User: The target is a DUF1330 domain-containing protein from Gammaproteobacteria.

Target sequence: MAAYVIFNYLQVFDEEKILDYRRQAHPTVGKYGGRVNVGPGEMLVLEGPASCFMIIAEFADVASARAWYESPEYQAARAIREQAAEVQVSIVPVRDR

Starting antibody Fv, numbered sequentially along each chain: VH: EVQLQQSGAELVRPGASVKLSCTTSGFKVEDLYIHWVKQRPEQGLEWIGRLVHRYSNEKYDPKFQGKATITVDTSSNTAYLHLSSLTSEDTAVYYCDGEDRYRRMDYWGPGTSVTVSS VL: DIVMTQSPSSLTVTTGEKVTMTCKSSQSLLSLLSYRNLLTWYQQKPGQSPKLLIYWASNRASGVPDRFTGSGSGTDFTLSISGVQAEDLAVYYCQNTLKGIATFGAGTKLELK

Advisor: Each effect rests on how a model judges a predicted interface, so structures and outcomes alike are computed, not measured.

User: True or false: heavy R54N with light Y35L strengthens binding to the target.

Advisor: False; predicted binding is essentially unchanged. Heavy R54 in CDR-H2 only grazes target E86, so little is lost when asparagine makes no lasting contact. In CDR-L1, light L35 rests against target G41 as the tyrosine does, while elsewhere light K99 stops packing against target E16. The starting antibody remains the working design.

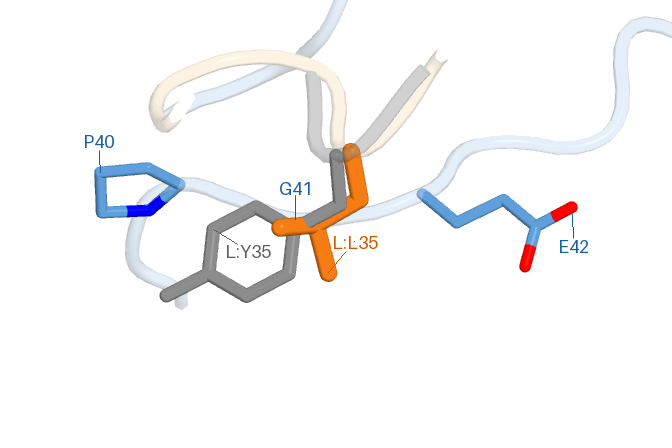
Light Y35L is shown beside target P40, G41 and E42, with the old side chain gray, the new one orange and target residues blue. Dashes in these pictures mark polar contacts in a single prediction; the text follows the consensus of the predictions, so the two can differ.

User: Assess whether heavy Y55F, Y102K and M105E together damage binding.

Advisor: They don't; predicted binding improves, and all three enter the working design. Heavy F55 still lies against target F13 and E86, so that packing needs no hydroxyl. In CDR-H3, heavy K102 keeps the contact with target P49 and the backbone hydrogen bond with A50, but loses tyrosine's contacts with target L10 and E86. Neighbouring heavy R101 picks up target L10 and the A50 backbone, while heavy E105 makes no stable contact. Lysine may suit this acidic target, but no single mutation can take the credit.

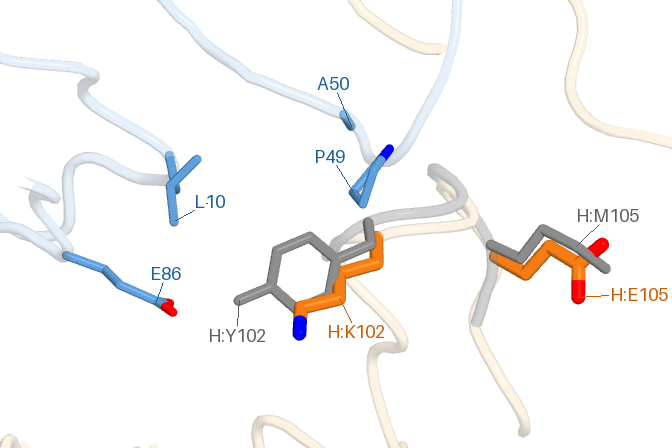
Heavy Y102K and M105E are shown with target L10, P49, A50 and E86.

User: Is it true, as my colleague thinks, that the heavy S56G variant binds more poorly than the working design?

Advisor: No, modelled binding is comparable. Serine and glycine at this CDR-H2 position both merely brush target Q83, suggesting that the side chain contributes little. Light S34 gains a contact with target F53, but the mutation is not kept.

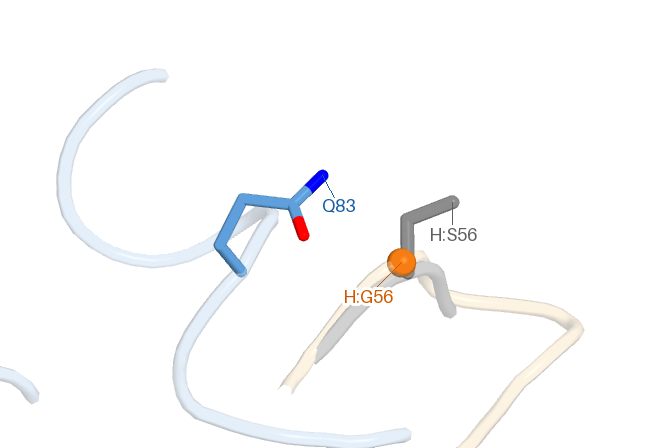
Heavy S56G is shown near target Q83.

User: True or false: light L30S strengthens binding.

Advisor: False; predicted binding gets weaker, so leucine stays. Light L30 in CDR-L1 has only a glancing contact with target E15, and serine loses it. Elsewhere, heavy R101 loses contacts with target L10, A50 and E86. The leucine may support the loop's shape, but its own contacts don't explain the decline.

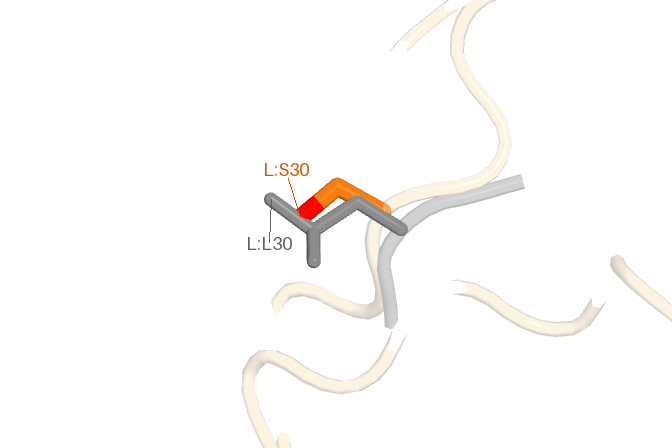
Light L30S is shown with no target residue close enough to draw.

User: Assess whether heavy R104Y with light L33G and K99L damages binding.

Advisor: It does; predicted binding suffers greatly, and none is kept. Light L33 nestles among target V12, E15, I18, L19 and F53, a largely hydrophobic pocket that glycine cannot fill. Heavy Y104 keeps target A50, adds Q11 and trades a backbone hydrogen bond at target S51 for one at L10. Light L99 loses lysine's faint contacts with target D14 and E16. The antibody also shifts, taking heavy V52 off target F13. The emptied pocket is a plausible cause, though it is not isolated here.

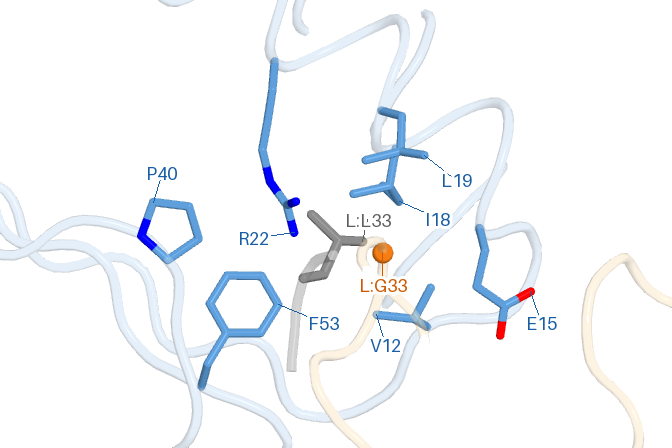
Light L33G is shown among target V12, E15, I18, L19, R22, P40 and F53.

User: My colleague expects the variant with heavy R101E, light L33G and light Y35S to bind more poorly. Is that so?

Advisor: Yes, it is predicted to bind far more poorly and is dropped. No reliable binding arrangement emerges, so only the old contacts offer clues. Heavy R101 forms a salt bridge with target E86, which glutamate would tend to repel. The variant also removes the pocket-filling light L33 side chain and the light Y35 ring that covers target P40 and G41. Any of these could contribute.

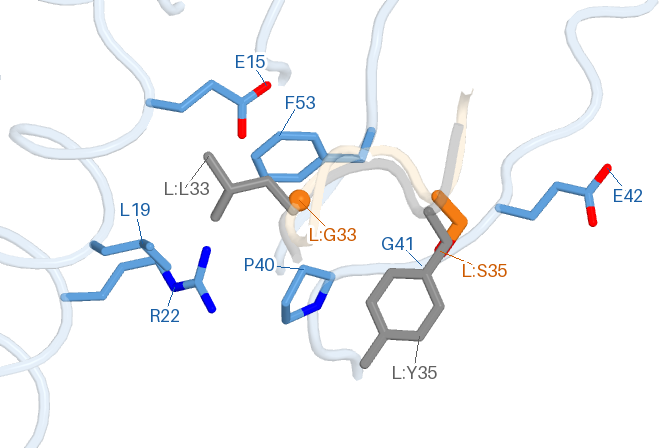
Light L33G and Y35S are shown with target E15, L19, R22, P40, G41, E42 and F53.

User: True or false: heavy S56G with light S34V and K99S strengthens binding.

Advisor: False; computed binding gets much weaker, and the working design stands. Light V34 presses against target C52 and F53, which serine only skims, while light S99 in CDR-L3 gives up a positive charge near target E16. Heavy R101 gains a bond to the target V12 backbone but stops packing against L10 and Q11, and heavy Y33 loses its bond to target E86. Since heavy S56G alone is neutral, suspicion falls on the light mutations.

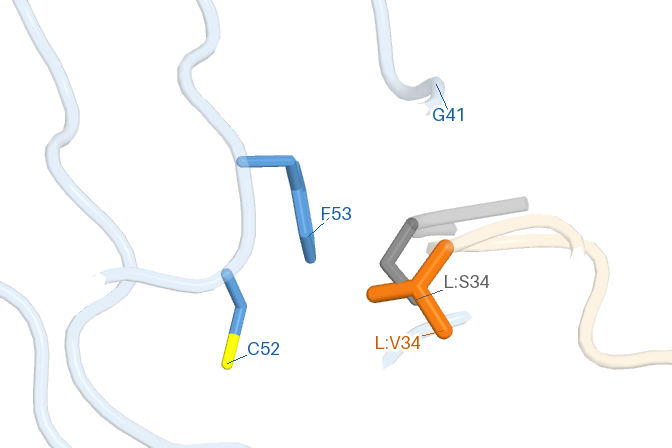
Light S34V is shown with target G41, C52 and F53.

User: Assess whether heavy F55N with light R36Y damages binding.

Advisor: It does; modelled binding suffers, so neither is kept. Heavy N55 still meets target E86 but lacks the aromatic ring that lies against target F13. Light Y36 retains packing with target E42 and a hydrogen bond to the M43 backbone, but cannot form arginine's salt bridge with E42. Light Y35 also slips off target P40. The lost ring, the lost charge or both may be responsible.

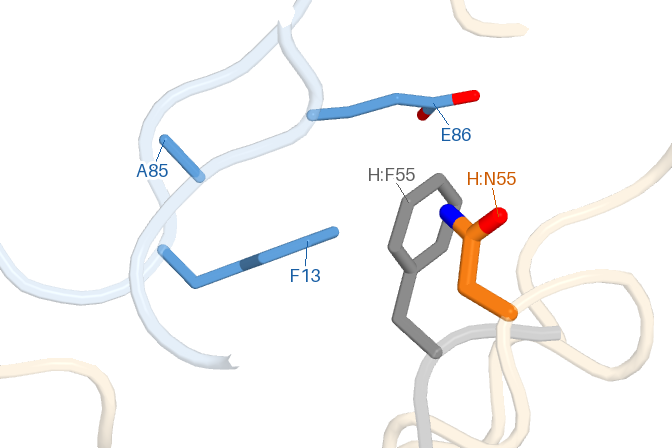
Heavy F55N is shown with target F13, A85 and E86.

User: Is my colleague right that the light S31L variant binds more poorly?

Advisor: Yes, predicted binding is far weaker, and serine stays. Light S31 in CDR-L1 donates a hydrogen bond to target E15. With leucine, the antibody cannot be placed with confidence. A bulkier, nonpolar side chain is probably a poor neighbour for that carboxylate.

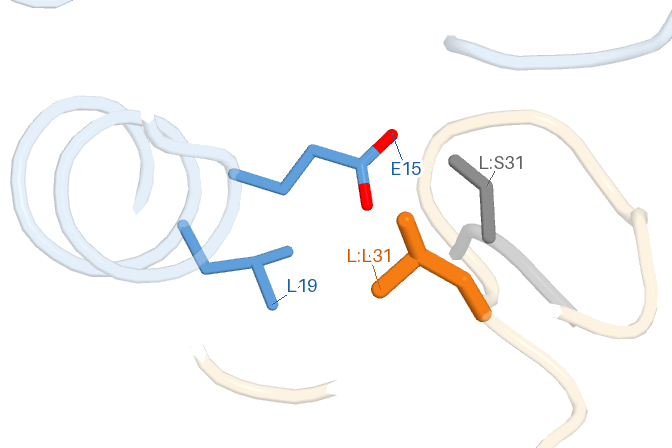
Light S31L is shown with target E15 and L19.

User: True or false: heavy K28P with light I101P strengthens binding.

Advisor: True, predicted binding improves, and both join the working design. Neither heavy position 28 in CDR-H1 nor light position 101 in CDR-L3 holds a contact with the target, before or after. Elsewhere, heavy R50 and R101 gain hydrogen bonds to the backbones of target F13 and V12, respectively, and heavy K102 reaches target Q11. Heavy Y33 lets go of target Q11 and E86, and heavy R101 stops packing against target L10. Proline restricts the backbone, so one or both mutations may favor a useful loop shape.

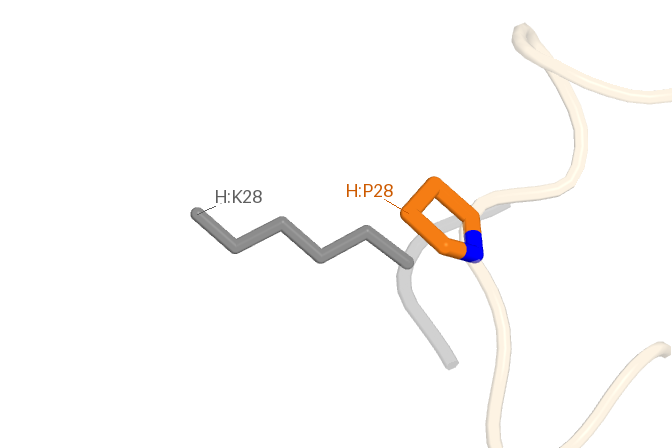
Heavy K28P is shown with no target residue near enough to include.

User: Assess whether light S31R damages binding.

Advisor: It does; predicted binding suffers badly, and the mutation is discarded. Arginine could in principle replace serine's hydrogen bond to target E15 with a salt bridge, yet no credible complex emerges. As leucine also fails, this site seems to need a small side chain.

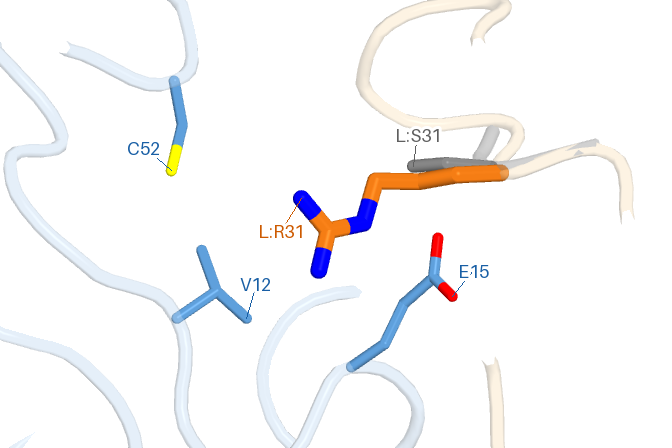
Light S31R is shown with target V12, E15 and C52.

User: My colleague thinks the light L32I variant binds more poorly. What is your opinion?

Advisor: The prediction agrees, by a wide margin, so leucine is retained. Isoleucine still touches target L19, but the hydrogen bond from this residue's backbone to target E15 disappears. Light L33 loses target V12 and gains P40, while packing also goes between light R36 and target E42, and between heavy K102 and target P49. Branching close to the backbone may distort CDR-L1.

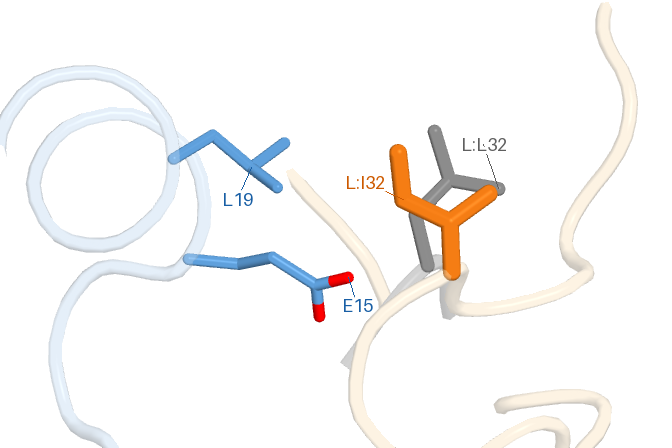
Light L32I is shown with target E15 and L19.

User: True or false: heavy K102N strengthens binding.

Advisor: False; modelled binding gets weaker, and lysine stays. In the working design, heavy K102 lies along target Q11 and P49, pairs its backbone with A50 and forms a salt bridge with E86. Asparagine offers only a hydrogen bond to target Q11, probably because it is too short to span this patch and carries no charge.

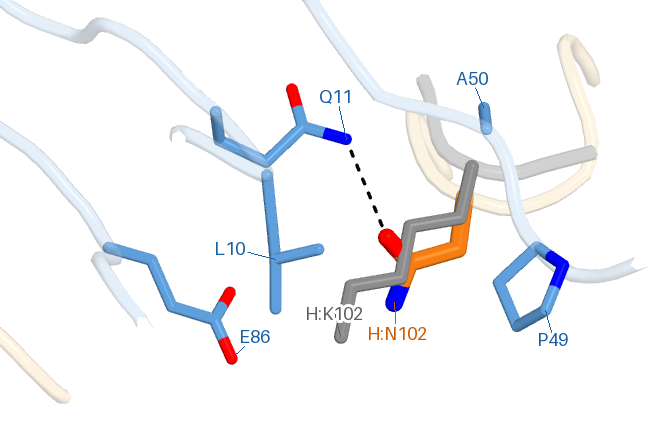
Heavy K102N is shown with target L10, Q11, P49, A50 and E86.

User: Assess whether heavy R101K damages binding.

Advisor: It doesn't; predicted binding is stable. Lysine exchanges arginine's hydrogen bond to the target V12 backbone for packing against Q11. Heavy Y33 also gains contact with target Q11 as heavy K102 loses it. Either long, positive side chain appears acceptable, and the working design keeps arginine.

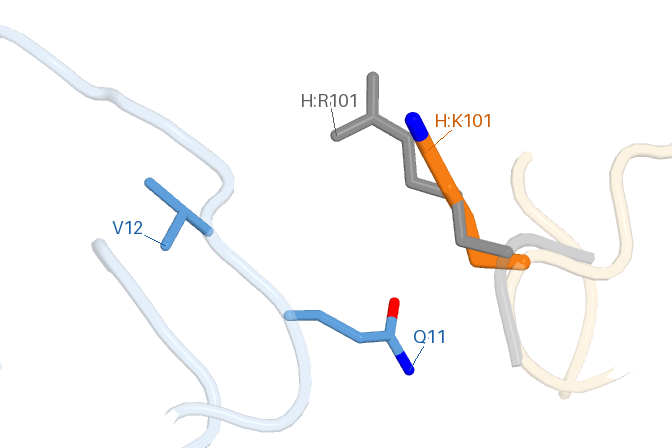
Heavy R101K is shown with target Q11 and V12.

User: Is it true, as my colleague thinks, that the variant with heavy F55T and light L33I binds more poorly?

Advisor: Yes, computed binding is far poorer, and both are rejected. The modelled complex is too uncertain to read new contacts from. Threonine removes the ring that meets target F13 and E86, and isoleucine changes the shape presented to the pocket around target I18, L19 and F53. Their effects cannot be separated.

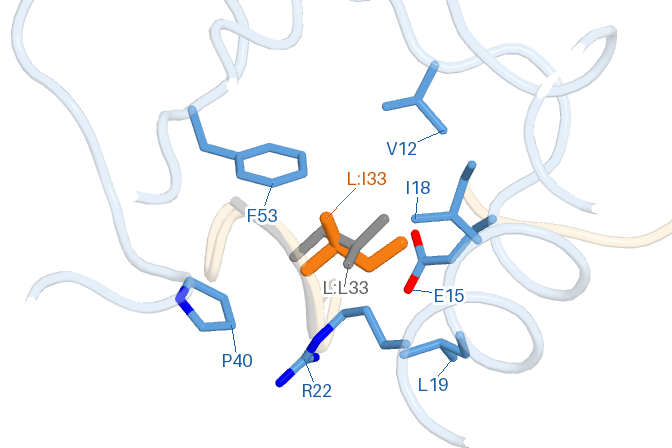
Light L33I is shown among target V12, E15, I18, L19, R22, P40 and F53.

User: True or false: heavy Y33V strengthens binding.

Advisor: True, predicted binding improves, and valine enters the working design. Heavy Y33 in CDR-H1 leans on target F13, whereas valine only just reaches target Q11 and F13. Reduced contact doesn't explain the gain, though a less bulky side chain may let nearby loops settle more comfortably.

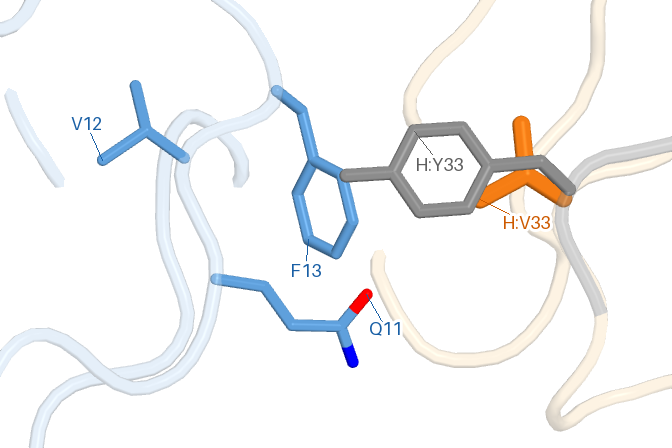
Heavy Y33V is shown with target Q11, V12 and F13.

User: Assess whether heavy F55H with light L33F damages binding.

Advisor: It does; modelled binding suffers severely, and neither is adopted. Light F33 reaches target R22 and P40 but loses V12. Heavy H55 keeps target F13 and E86, adding Q83 and a bond to the E82 backbone. New polar contacts form with target D14 and E16, yet heavy K102 and R104 lose their hold on target A50, and heavy N57 leaves target F13. The larger pocket residue may displace other loops, although histidine could share the blame.

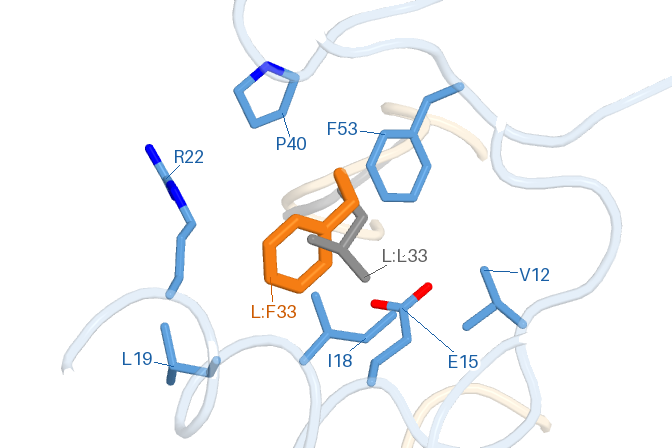
Light L33F is shown among target V12, E15, I18, L19, R22, P40 and F53.

User: My colleague suspects that the variant with heavy V33M and light Y35F binds more poorly. Do you agree?

Advisor: No, predicted binding is comparable, and the working design is unchanged. Heavy M33 restores packing against target F13 without evident benefit. Light F35 covers target P40 and G41 just as tyrosine does, suggesting that the hydroxyl is dispensable.

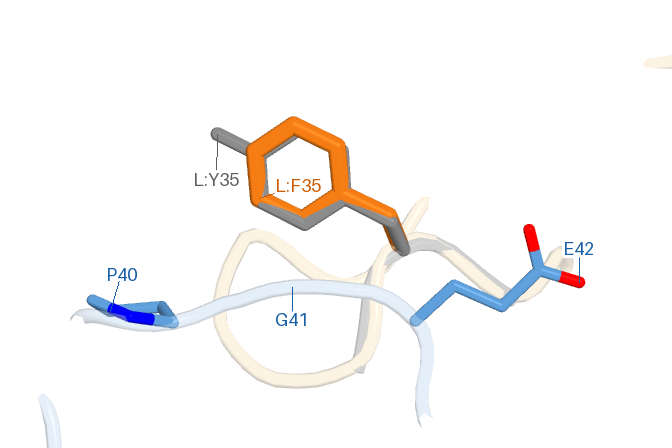
Light Y35F is shown with target P40, G41 and E42.

User: Which design comes out best overall?

Advisor: It carries heavy K28P, Y33V, Y55F, Y102K and M105E with light I101P, and is predicted to bind far better than the starting antibody, with a confidently modelled interface.

Its sequence is: VH: EVQLQQSGAELVRPGASVKLSCTTSGFPVEDLVIHWVKQRPEQGLEWIGRLVHRFSNEKYDPKFQGKATITVDTSSNTAYLHLSSLTSEDTAVYYCDGEDRKRREDYWGPGTSVTVSS VL: DIVMTQSPSSLTVTTGEKVTMTCKSSQSLLSLLSYRNLLTWYQQKPGQSPKLLIYWASNRASGVPDRFTGSGSGTDFTLSISGVQAEDLAVYYCQNTLKGPATFGAGTKLELK

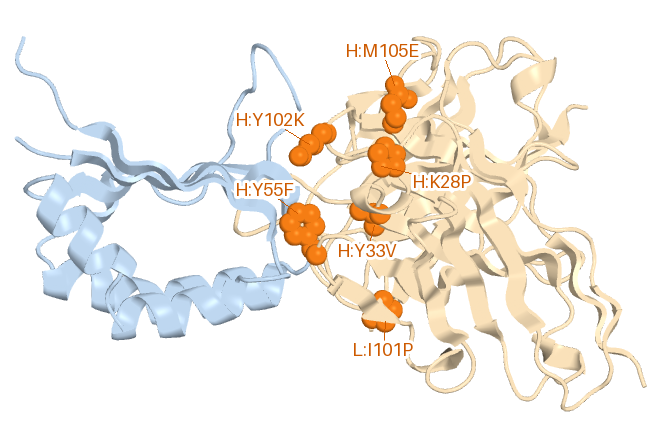
The whole final complex is shown with the target pale blue, the binder pale orange and the side chains that differ from the start as orange spheres.

User: What does this target want from a binder?

Advisor: The predictions favor a closely fitted CDR-L1: a small hydrogen-bond donor, light S31, at target E15, light L32 against target L19, and light L33 in the pocket lined by target V12, I18, L19 and F53. Light position 35 appears to accept a ring or leucine over target G41, while light R36 and K99 supply positive charges for target E42 and E16.

On the heavy chain, they favor F55 with V52 and N57 around target F13, and valine over tyrosine at heavy position 33. Heavy position 101 takes arginine or lysine, and the long, positive heavy K102 links target Q11, P49, A50 and E86. Prolines at heavy 28 and light 101 help as a pair from outside the interface.

They disfavor bulk at light 31, isoleucine at light 32, serine at light 30 and asparagine at heavy 102. Every variant replacing light L33 also fares far worse, though always alongside other mutations, so leucine is the best-supported choice there.